# Fitting a minibinder to an aromatic surface on a Sphingomonas antitoxin

The site on this antitoxin Xre/MbcA/ParS toxin-binding domain-containing protein from Sphingomonas poses a mixed chemical problem. Aromatic side chains lie among polar groups and the exposed backbone of the C-terminal tail, so a partner has to cover hydrophobic surface without stranding hydrogen-bond donors and acceptors. All structures and binding effects described here are computed, and none has been measured.

Target sequence: MTDTIEDLYELGAMRASWHALAVRWAITPREMAAILPDGGIRNMTPPATTERRMRRMLALDHRLPFYDDADARAWLRTPIPQLGDLAPIDLLERGDAHVRELLRFAEWSFGR

Starting design, an 80-residue minibinder: MSELARELAAAAERGGASPETIRRYLPARVDFVRDHPDLSDDVFSKDTVARLRAKHNLSFPALLTVIYPLAQYRRERRAR

A model of the two together, with the target as the first chain:
């Protein structure tokens, strides 16, 4: 079992990476509040659901085959016919099942 | 029409693409597969996607229209 200090360091690094991603993806405050349930208030200990959402978004970013952040931003807002014409941003806002579906689709499309 | 073209058209049709969409983007898909015949694990790297987009002068929506059926074809091919 990882000791508590290492866990807090890793959590802080993950959160920092997610906030950098939110800037790169041009996530608006309204979108952030919709994507991060219960954790939209800036505090030190977001709930486990919020952390899981952040980790899945970081994993999603690693799957994208685009150099340009403008393309990632466009992809995020382009409806996916295979997913009921919902855009990735819409799926991220709809809860864990939809977020998992989006990540599996990206892994299917762009990953190994 | 070549055997590869028939396979790619069939894959796009299974993915729900209209006949017009299939005809419009089939040449780009055929060209990509001929350039990457092994359909490797990293075939949709940032470099390969950028080259595909530039070679065929694709808008971003058109790029997605090309690569989603290619991804489906790749997965079906590897499952054989």
């Amino acid at each position: 079992m990882t000791d508590t200090i290492e866990d807090l360091y890793e959590l802080g690094a993950m959160r920092a990476s997610w906030h950098a991603l939110a800037v790169r993806w041009a996530i608006t405050p309204r979108e952030m509040a919709a994507i991060l349930p219960d954790g939209g208030i800036r505090n030190m200990t977001p709930p486990a659901t919020t952390e899981r959402r952040m980790r899945r978004m970081l994993a999603l970013d690693h799957r994208l085959p685009f150099y340009d952040d403008a393309d990632a931003r466009a992809w995020l807002r382009t409806p996916i016919p295979q997913l009921g014409d919902l855009a990735p941003i819409d799926l991220l806002e709809r809860g864990d099942a939809h977020v998992r579906e989006l990540l599996r689709f990206a892994e299917w499309s762009f990953g190994r | 029409m070549s055997e590869l073209a028939r396979e790619l058209a069939a894959a796009a049709e299974r993915g729900g693409a209209s006949p017009e969409t299939i005809r419009r983007y089939l040449p780009a898909r055929v060209d990509f597969v001929r350039d990457h015949p092994d359909l490797s694990d990293d075939v949709f790297s940032k470099d390969t996607v950028a080259r595909l987009r530039a070679k065929h002068n694709l808008s971003f929506p058109a790029l997605l229209t090309v690569i989603y059926p290619l991804a489906q074809y790749r997965r079906e091919r590897r499952a054989r």

The binder's helix 3 lies against the target's P65–Y67 loop, while helix 4 runs from target W75 toward the tail. Mutations are always in the binder. Each variant is compared with the reference, the best design up to that point, beginning with the starting sequence.

## 1. Y68F

Y68F is strongly disfavored by the calculation. In the reference, this helix 4 tyrosine hydrogen-bonds to target W75 and rests against target F105 and F110. Phenylalanine keeps the ring but lacks the hydroxyl, and the variant cannot be placed on the target with confidence. That suggests the hydrogen bond helps hold the binder in position. Y68 stays.

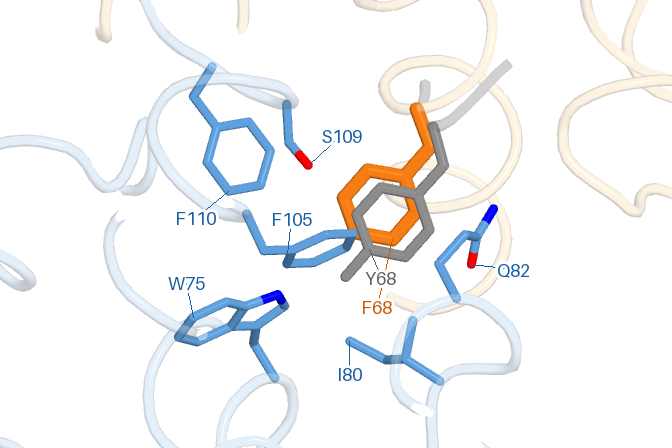
Y68F near target W75, F105 and F110, with the old side chain in gray, the new one in orange and target residues in blue. Here and below, any dashes link polar atoms that lie close in one sampled model; the text counts only contacts that most of the models share.

## 2. N57G

N57G is predicted to improve binding. The position lies in the loop before helix 4, and neither residue makes lasting contact with the target, so the interface offers no explanation. Glycine can adopt backbone angles that are costly for other residues and may suit this turn. The variant becomes the reference.

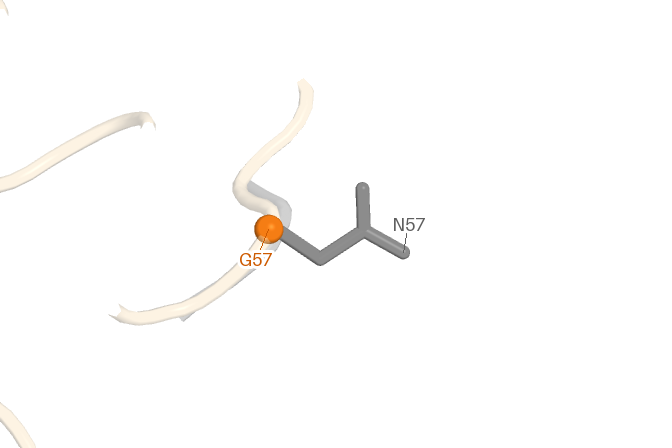
N57G, with no target residue near enough to be drawn.

## 3. R75S

With R75S, the modelled interaction gets stronger. The helix 4 arginine hydrogen-bonds to the backbone of target E107, W108, G111 and R112, whereas serine keeps only the packing against W108. Nearby, binder R74 switches its backbone partner from target G111 to W108, binder D41 meets target G111, and binder F44 reaches target S109. The smaller side chain may let the tail settle more comfortably against the binder. R75S is carried forward.

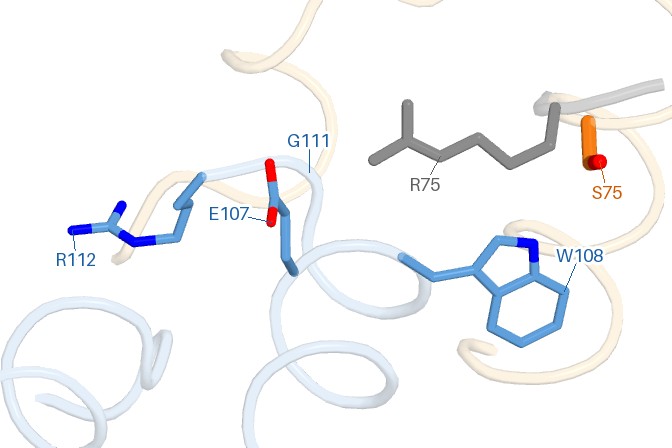
R75S beside target E107, W108, G111 and R112.

## 4. R24E

Predicted binding is sharply reduced by R24E. This helix 2 position has no persistent target contact with either charge, yet binder D41, F44 and Y68 lose their contacts with target G111, S109 and F110, respectively. The effect appears indirect, perhaps through the binder's internal electrostatics or its net charge. The reference keeps R24.

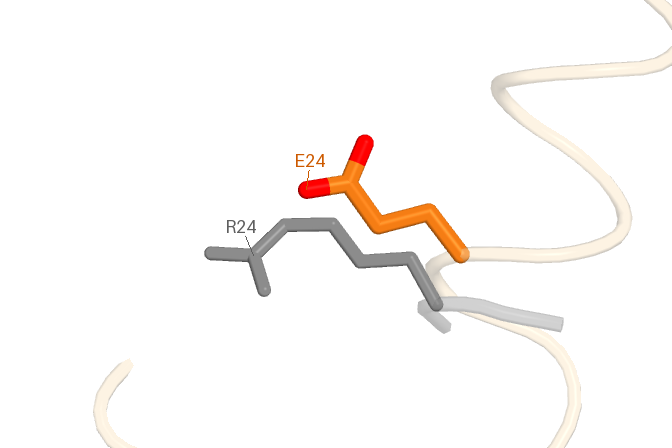
R24E, with no target residue within drawing range.

## 5. I67N

The modelled interface deteriorates badly with I67N. Isoleucine on helix 4 presents a hydrocarbon surface to target F110; with asparagine, no reliable binding arrangement emerges. An amide is probably a poor replacement here, since covering it with a phenyl ring would take away its water without supplying a good hydrogen-bond partner. I67 is retained.

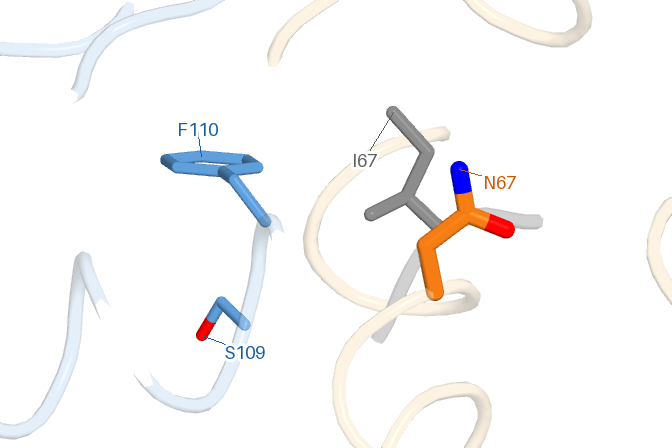
I67N next to target S109 and F110.

## 6. A71Q

A71Q is predicted to impair binding severely. The helix 4 alanine sits against target W108 and S109. Glutamine keeps both contacts and adds a hydrogen bond to the W108 backbone, while binder D41 and F44 lose touch with target G111 and S109. The likely problem is space: where a methyl group suffices, a longer side chain may disturb the fit by more than its hydrogen bond repays. Alanine stays.

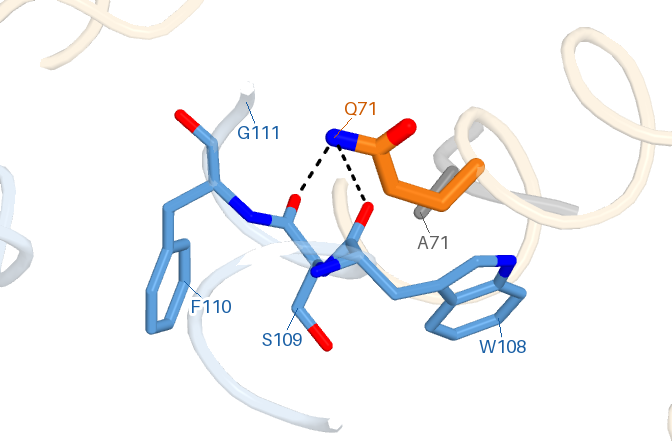
A71Q among target W108, S109, F110 and G111.

## 7. D47S

D47S weakens the modelled interaction. Aspartate on helix 3 both hydrogen-bonds to target Y67 and lies against it, but serine only grazes that residue. Binder A50 picks up a contact with Y67, evidently without making up the loss. Serine seems too short to engage the tyrosine properly, and the mutation is dropped.

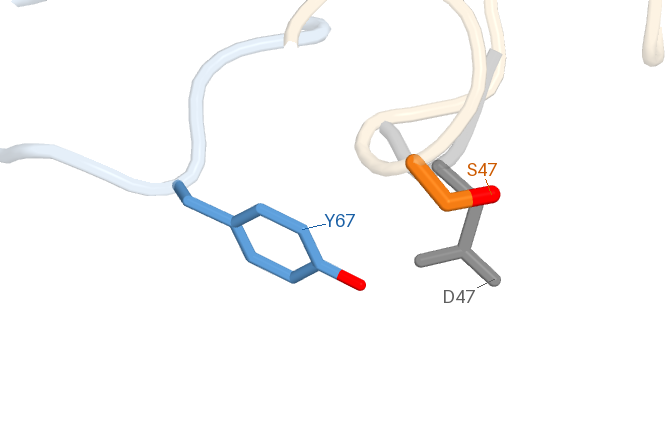
D47S facing target Y67.

## 8. Q72A

Predicted binding is essentially unchanged by Q72A. Glutamine and alanine at this helix 4 position both touch target W108. The amide therefore seems to add little, with the part of the residue nearest the backbone providing enough contact. As there is no clear gain, the reference keeps Q72.

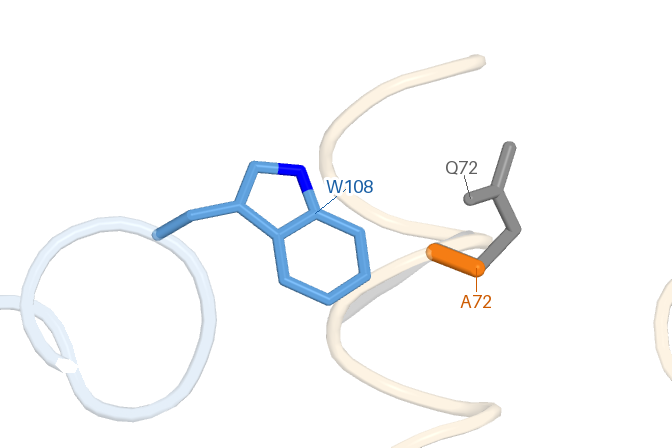
Q72A against target W108.

## 9. F60S

The calculation heavily disfavors F60S. Near the start of helix 4, the phenylalanine nestles among target F66, D71, A74 and W75. Serine can supply neither its volume nor its aromatic face, and the variant has no well-defined position on the target. The ring probably serves as a hydrophobic anchor between the target's loop and the following helix. F60 remains.

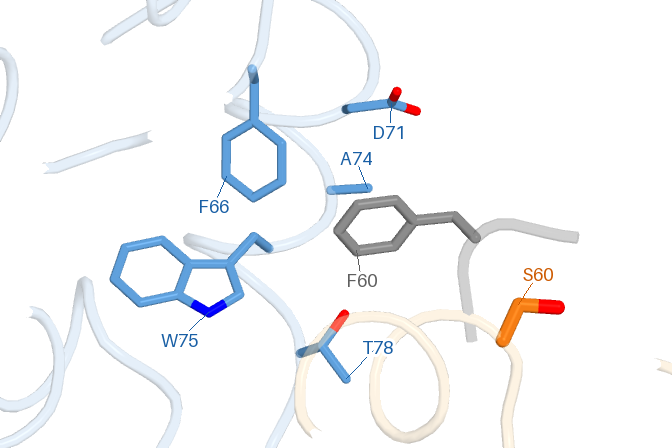
F60S surrounded by target F66, D71, A74, W75 and T78.

## 10. T21S

The modelled interface improves with T21S. Neither side chain at this helix 2 position steadily touches the target. Elsewhere, binder V49 gains contact with target F66 and binder R74 adds a hydrogen bond to the target S109 backbone, while binder D41 and F44 leave target G111 and S109.

Removing a methyl group may subtly reposition the binder's helices, though the contacts do not establish a cause. The D41 and F44 contacts also disappear with R24E and A71Q, so their loss alone is unlikely to explain those results. This variant, T21S/N57G/R75S relative to the start, is the new reference.

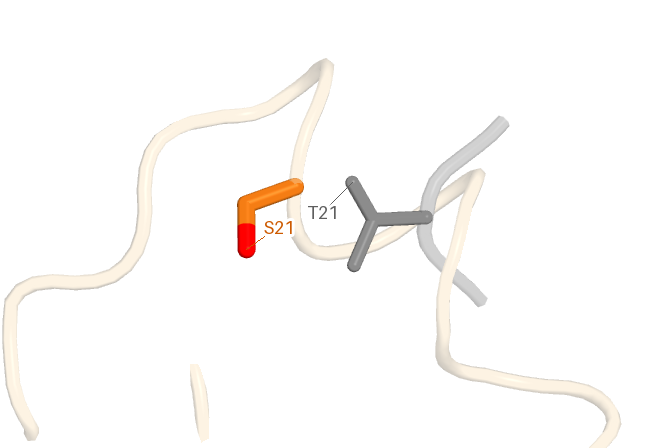
T21S, with no target residue close enough to appear.

## 11. F44H

F44H greatly reduces predicted binding. The phenylalanine, in the loop before helix 3, leans on target F110. Histidine preserves that contact and adds a hydrogen bond to the target S109 backbone, but binder R74 loses its own bond to that backbone and binder S75 parts from target W108. The more polar ring may cover F110 less well and compete with R74. F44 is kept.

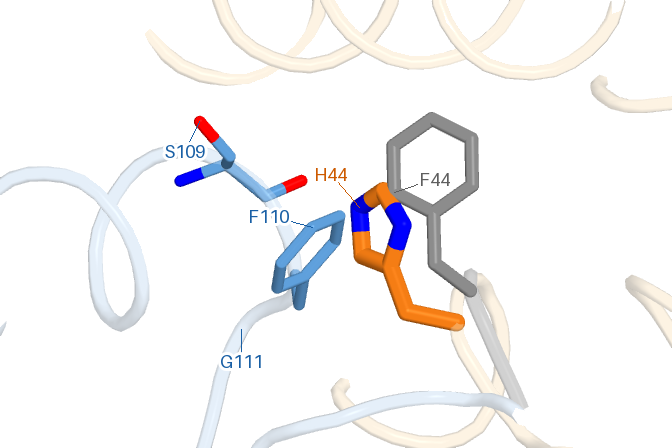
F44H beside target S109, F110 and G111.

## 12. D47Y

D47Y leaves predicted binding about the same. Like aspartate, tyrosine hydrogen-bonds to target Y67 and packs against it, although binder S75 loses contact with target W108. Taken with D47S, this suggests that position 47 needs a polar side chain with enough reach, and that negative charge is optional. The reference retains aspartate.

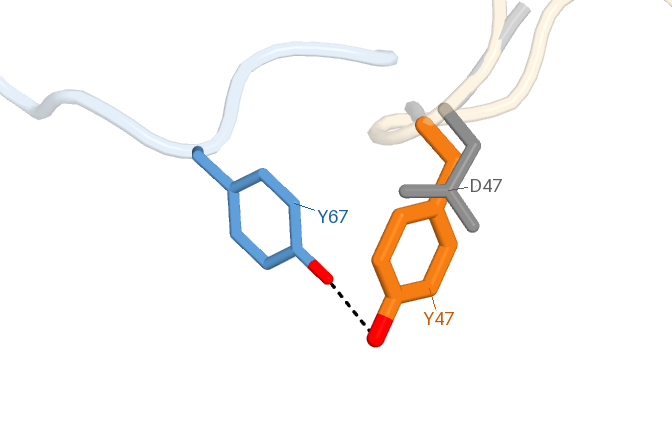
D47Y alongside target Y67.

## 13. Y68F

On the current reference, Y68F is predicted to impair binding markedly. The tyrosine here hydrogen-bonds to target W75 and contacts target Q82, F105, S109 and F110. This time the phenylalanine variant can be placed: its ring loses W75 and F110, gains target I80 and keeps the others. Binder V49, L64 and Q72 also lose target F66, T78 and W108, respectively. The hydroxyl apparently fixes the ring's position, and with it the wider fit. Y68 is retained.

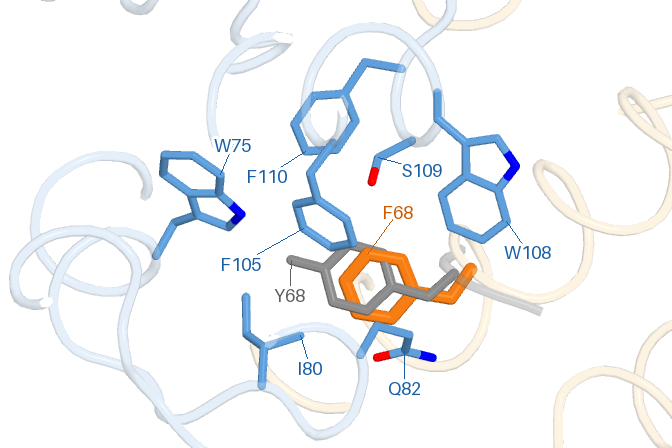
Y68F with target W75, I80, Q82, F105, W108, S109 and F110.

## 14. L64W

L64W is strongly disfavored by the calculation. Leucine lies on helix 4 between binder F60 and Y68, touching target W75 and T78. With tryptophan, no trustworthy arrangement of the complex is found. Both residues are hydrophobic, so the likelier fault is shape, with the rigid indole too large for the available space. Leucine stays.

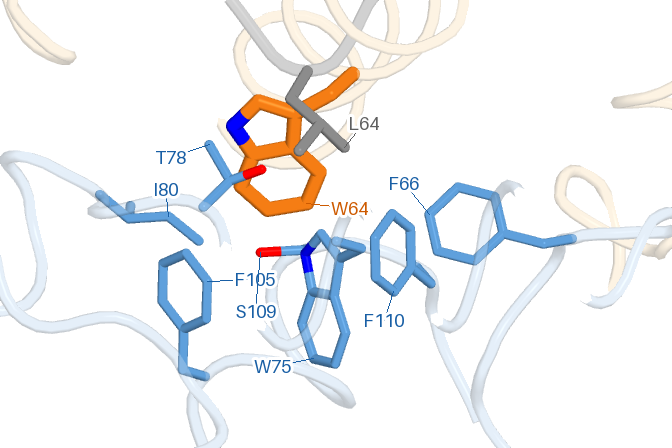
L64W amid target F66, W75, T78, I80, F105, S109 and F110.

## 15. V49L

The modelled interaction gets weaker with V49L. Valine on helix 3 touches both P65 and F66 of the target, whereas leucine contacts only P65. Binder D47 also stops packing against target Y67. The extra length may hold the helix slightly away from the target loop, and the mutation is not adopted.

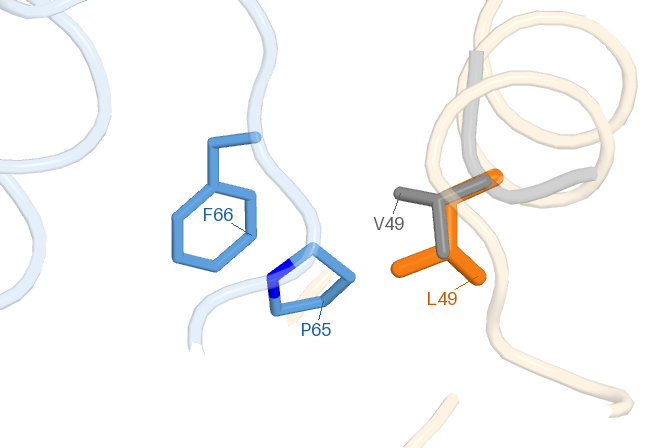
V49L by target P65 and F66.

## 16. R74W

R74W makes the modelled interface deteriorate sharply. The helix 4 arginine donates hydrogen bonds to the backbone of target W108 and S109, where a target helix ends and carbonyls tend to be exposed. The tryptophan variant cannot be positioned with confidence. An indole presumably cannot replace the flexible reach, positive charge and multiple donors of arginine. R74 remains.

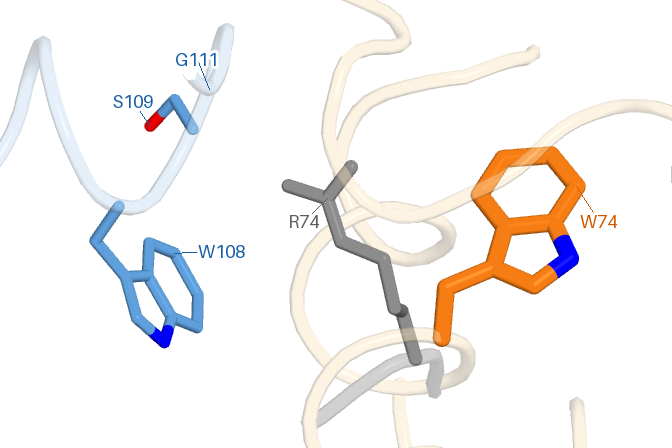
R74W, laid onto the earlier design's pose, near target W108, S109 and G111.

## 17. Y68D

Predicted binding falls steeply with Y68D. In place of a tyrosine bonded to target W75 and packed against target Q82, F105, S109 and F110, the variant has a short carboxylate and no dependable placement. Aspartate can accept hydrogen bonds, but probably cannot reach W75 and would bury charge among aromatic rings. Together with Y68F, this argues that the position needs both ring and hydroxyl. The reference is unchanged.

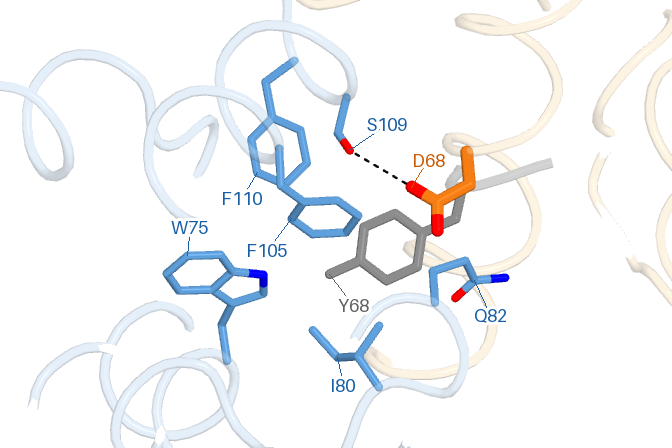
Y68D near target W75, I80, Q82, F105, S109 and F110.

## 18. K46R

K46R has no appreciable effect on predicted binding. On helix 3, lysine and arginine both lie along target P65, F66 and Y67, probably using their similar aliphatic stems. A new hydrogen bond between binder S75 and target W108 brings no evident benefit. The reference keeps K46.

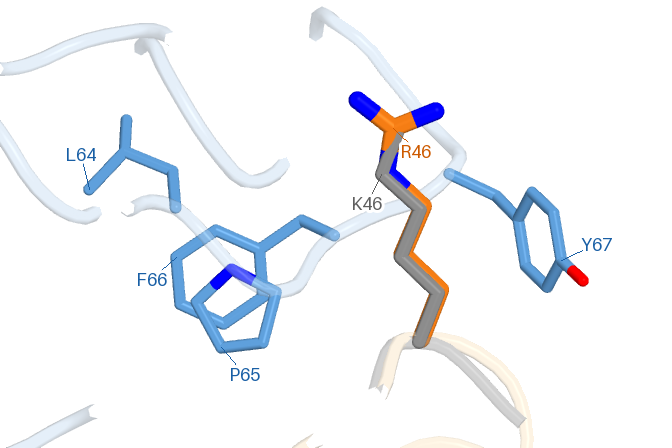
K46R along target L64, P65, F66 and Y67.

## What the predictions favor

The best design overall is T21S/N57G/R75S, with a confidently modelled interface and predicted binding far better than that of the start.

Final sequence: MSELARELAAAAERGGASPESIRRYLPARVDFVRDHPDLSDDVFSKDTVARLRAKHGLSFPALLTVIYPLAQYRSERRAR

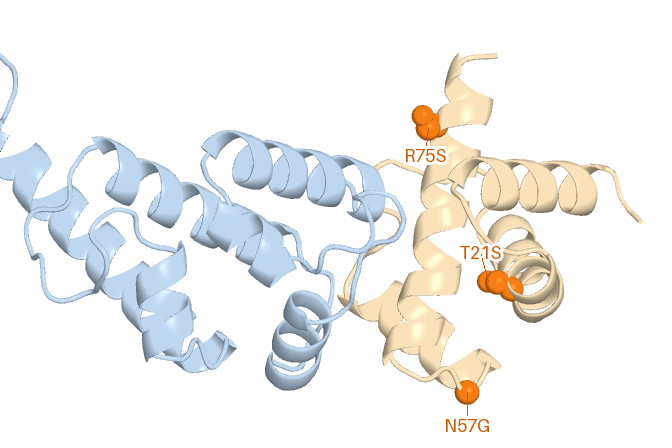
The final complex, with the target in pale blue, the binder in pale orange and the side chains that differ from the start as orange spheres.

The predictions favor a closely fitted hydrophobic face on binder helix 4. F60 supplies a large ring beside target F66 and W75, and L64 a medium aliphatic side chain against target W75 and T78. Y68 combines aromatic packing with a hydrogen bond to target W75. Binder I67 and the loop residue F44 give target F110 nonpolar cover.

Toward the target's tail, the calculation prefers small residues at binder positions 71 and 75, with arginine at 74 to meet the backbone of target W108 and S109. Position 72 accepts glutamine or alanine. Along the target's P65–Y67 loop, it favors lysine or arginine at binder position 46, aspartate or tyrosine at 47, and compact valine at 49. The final model also has salt bridges from binder R53 to target D71 and from binder D41 to target R112, though no variant tests them.

The changes to avoid, by these predictions, are polar replacements at binder positions 44, 60 and 67, added bulk at 49, 64 and 71, and loss of the Y68 hydroxyl or the R74 guanidinium. An extra hydrogen bond is no guarantee of a better design. Away from the interface, the calculation favors S21, G57 and R24 in the binder, for reasons the contacts leave open.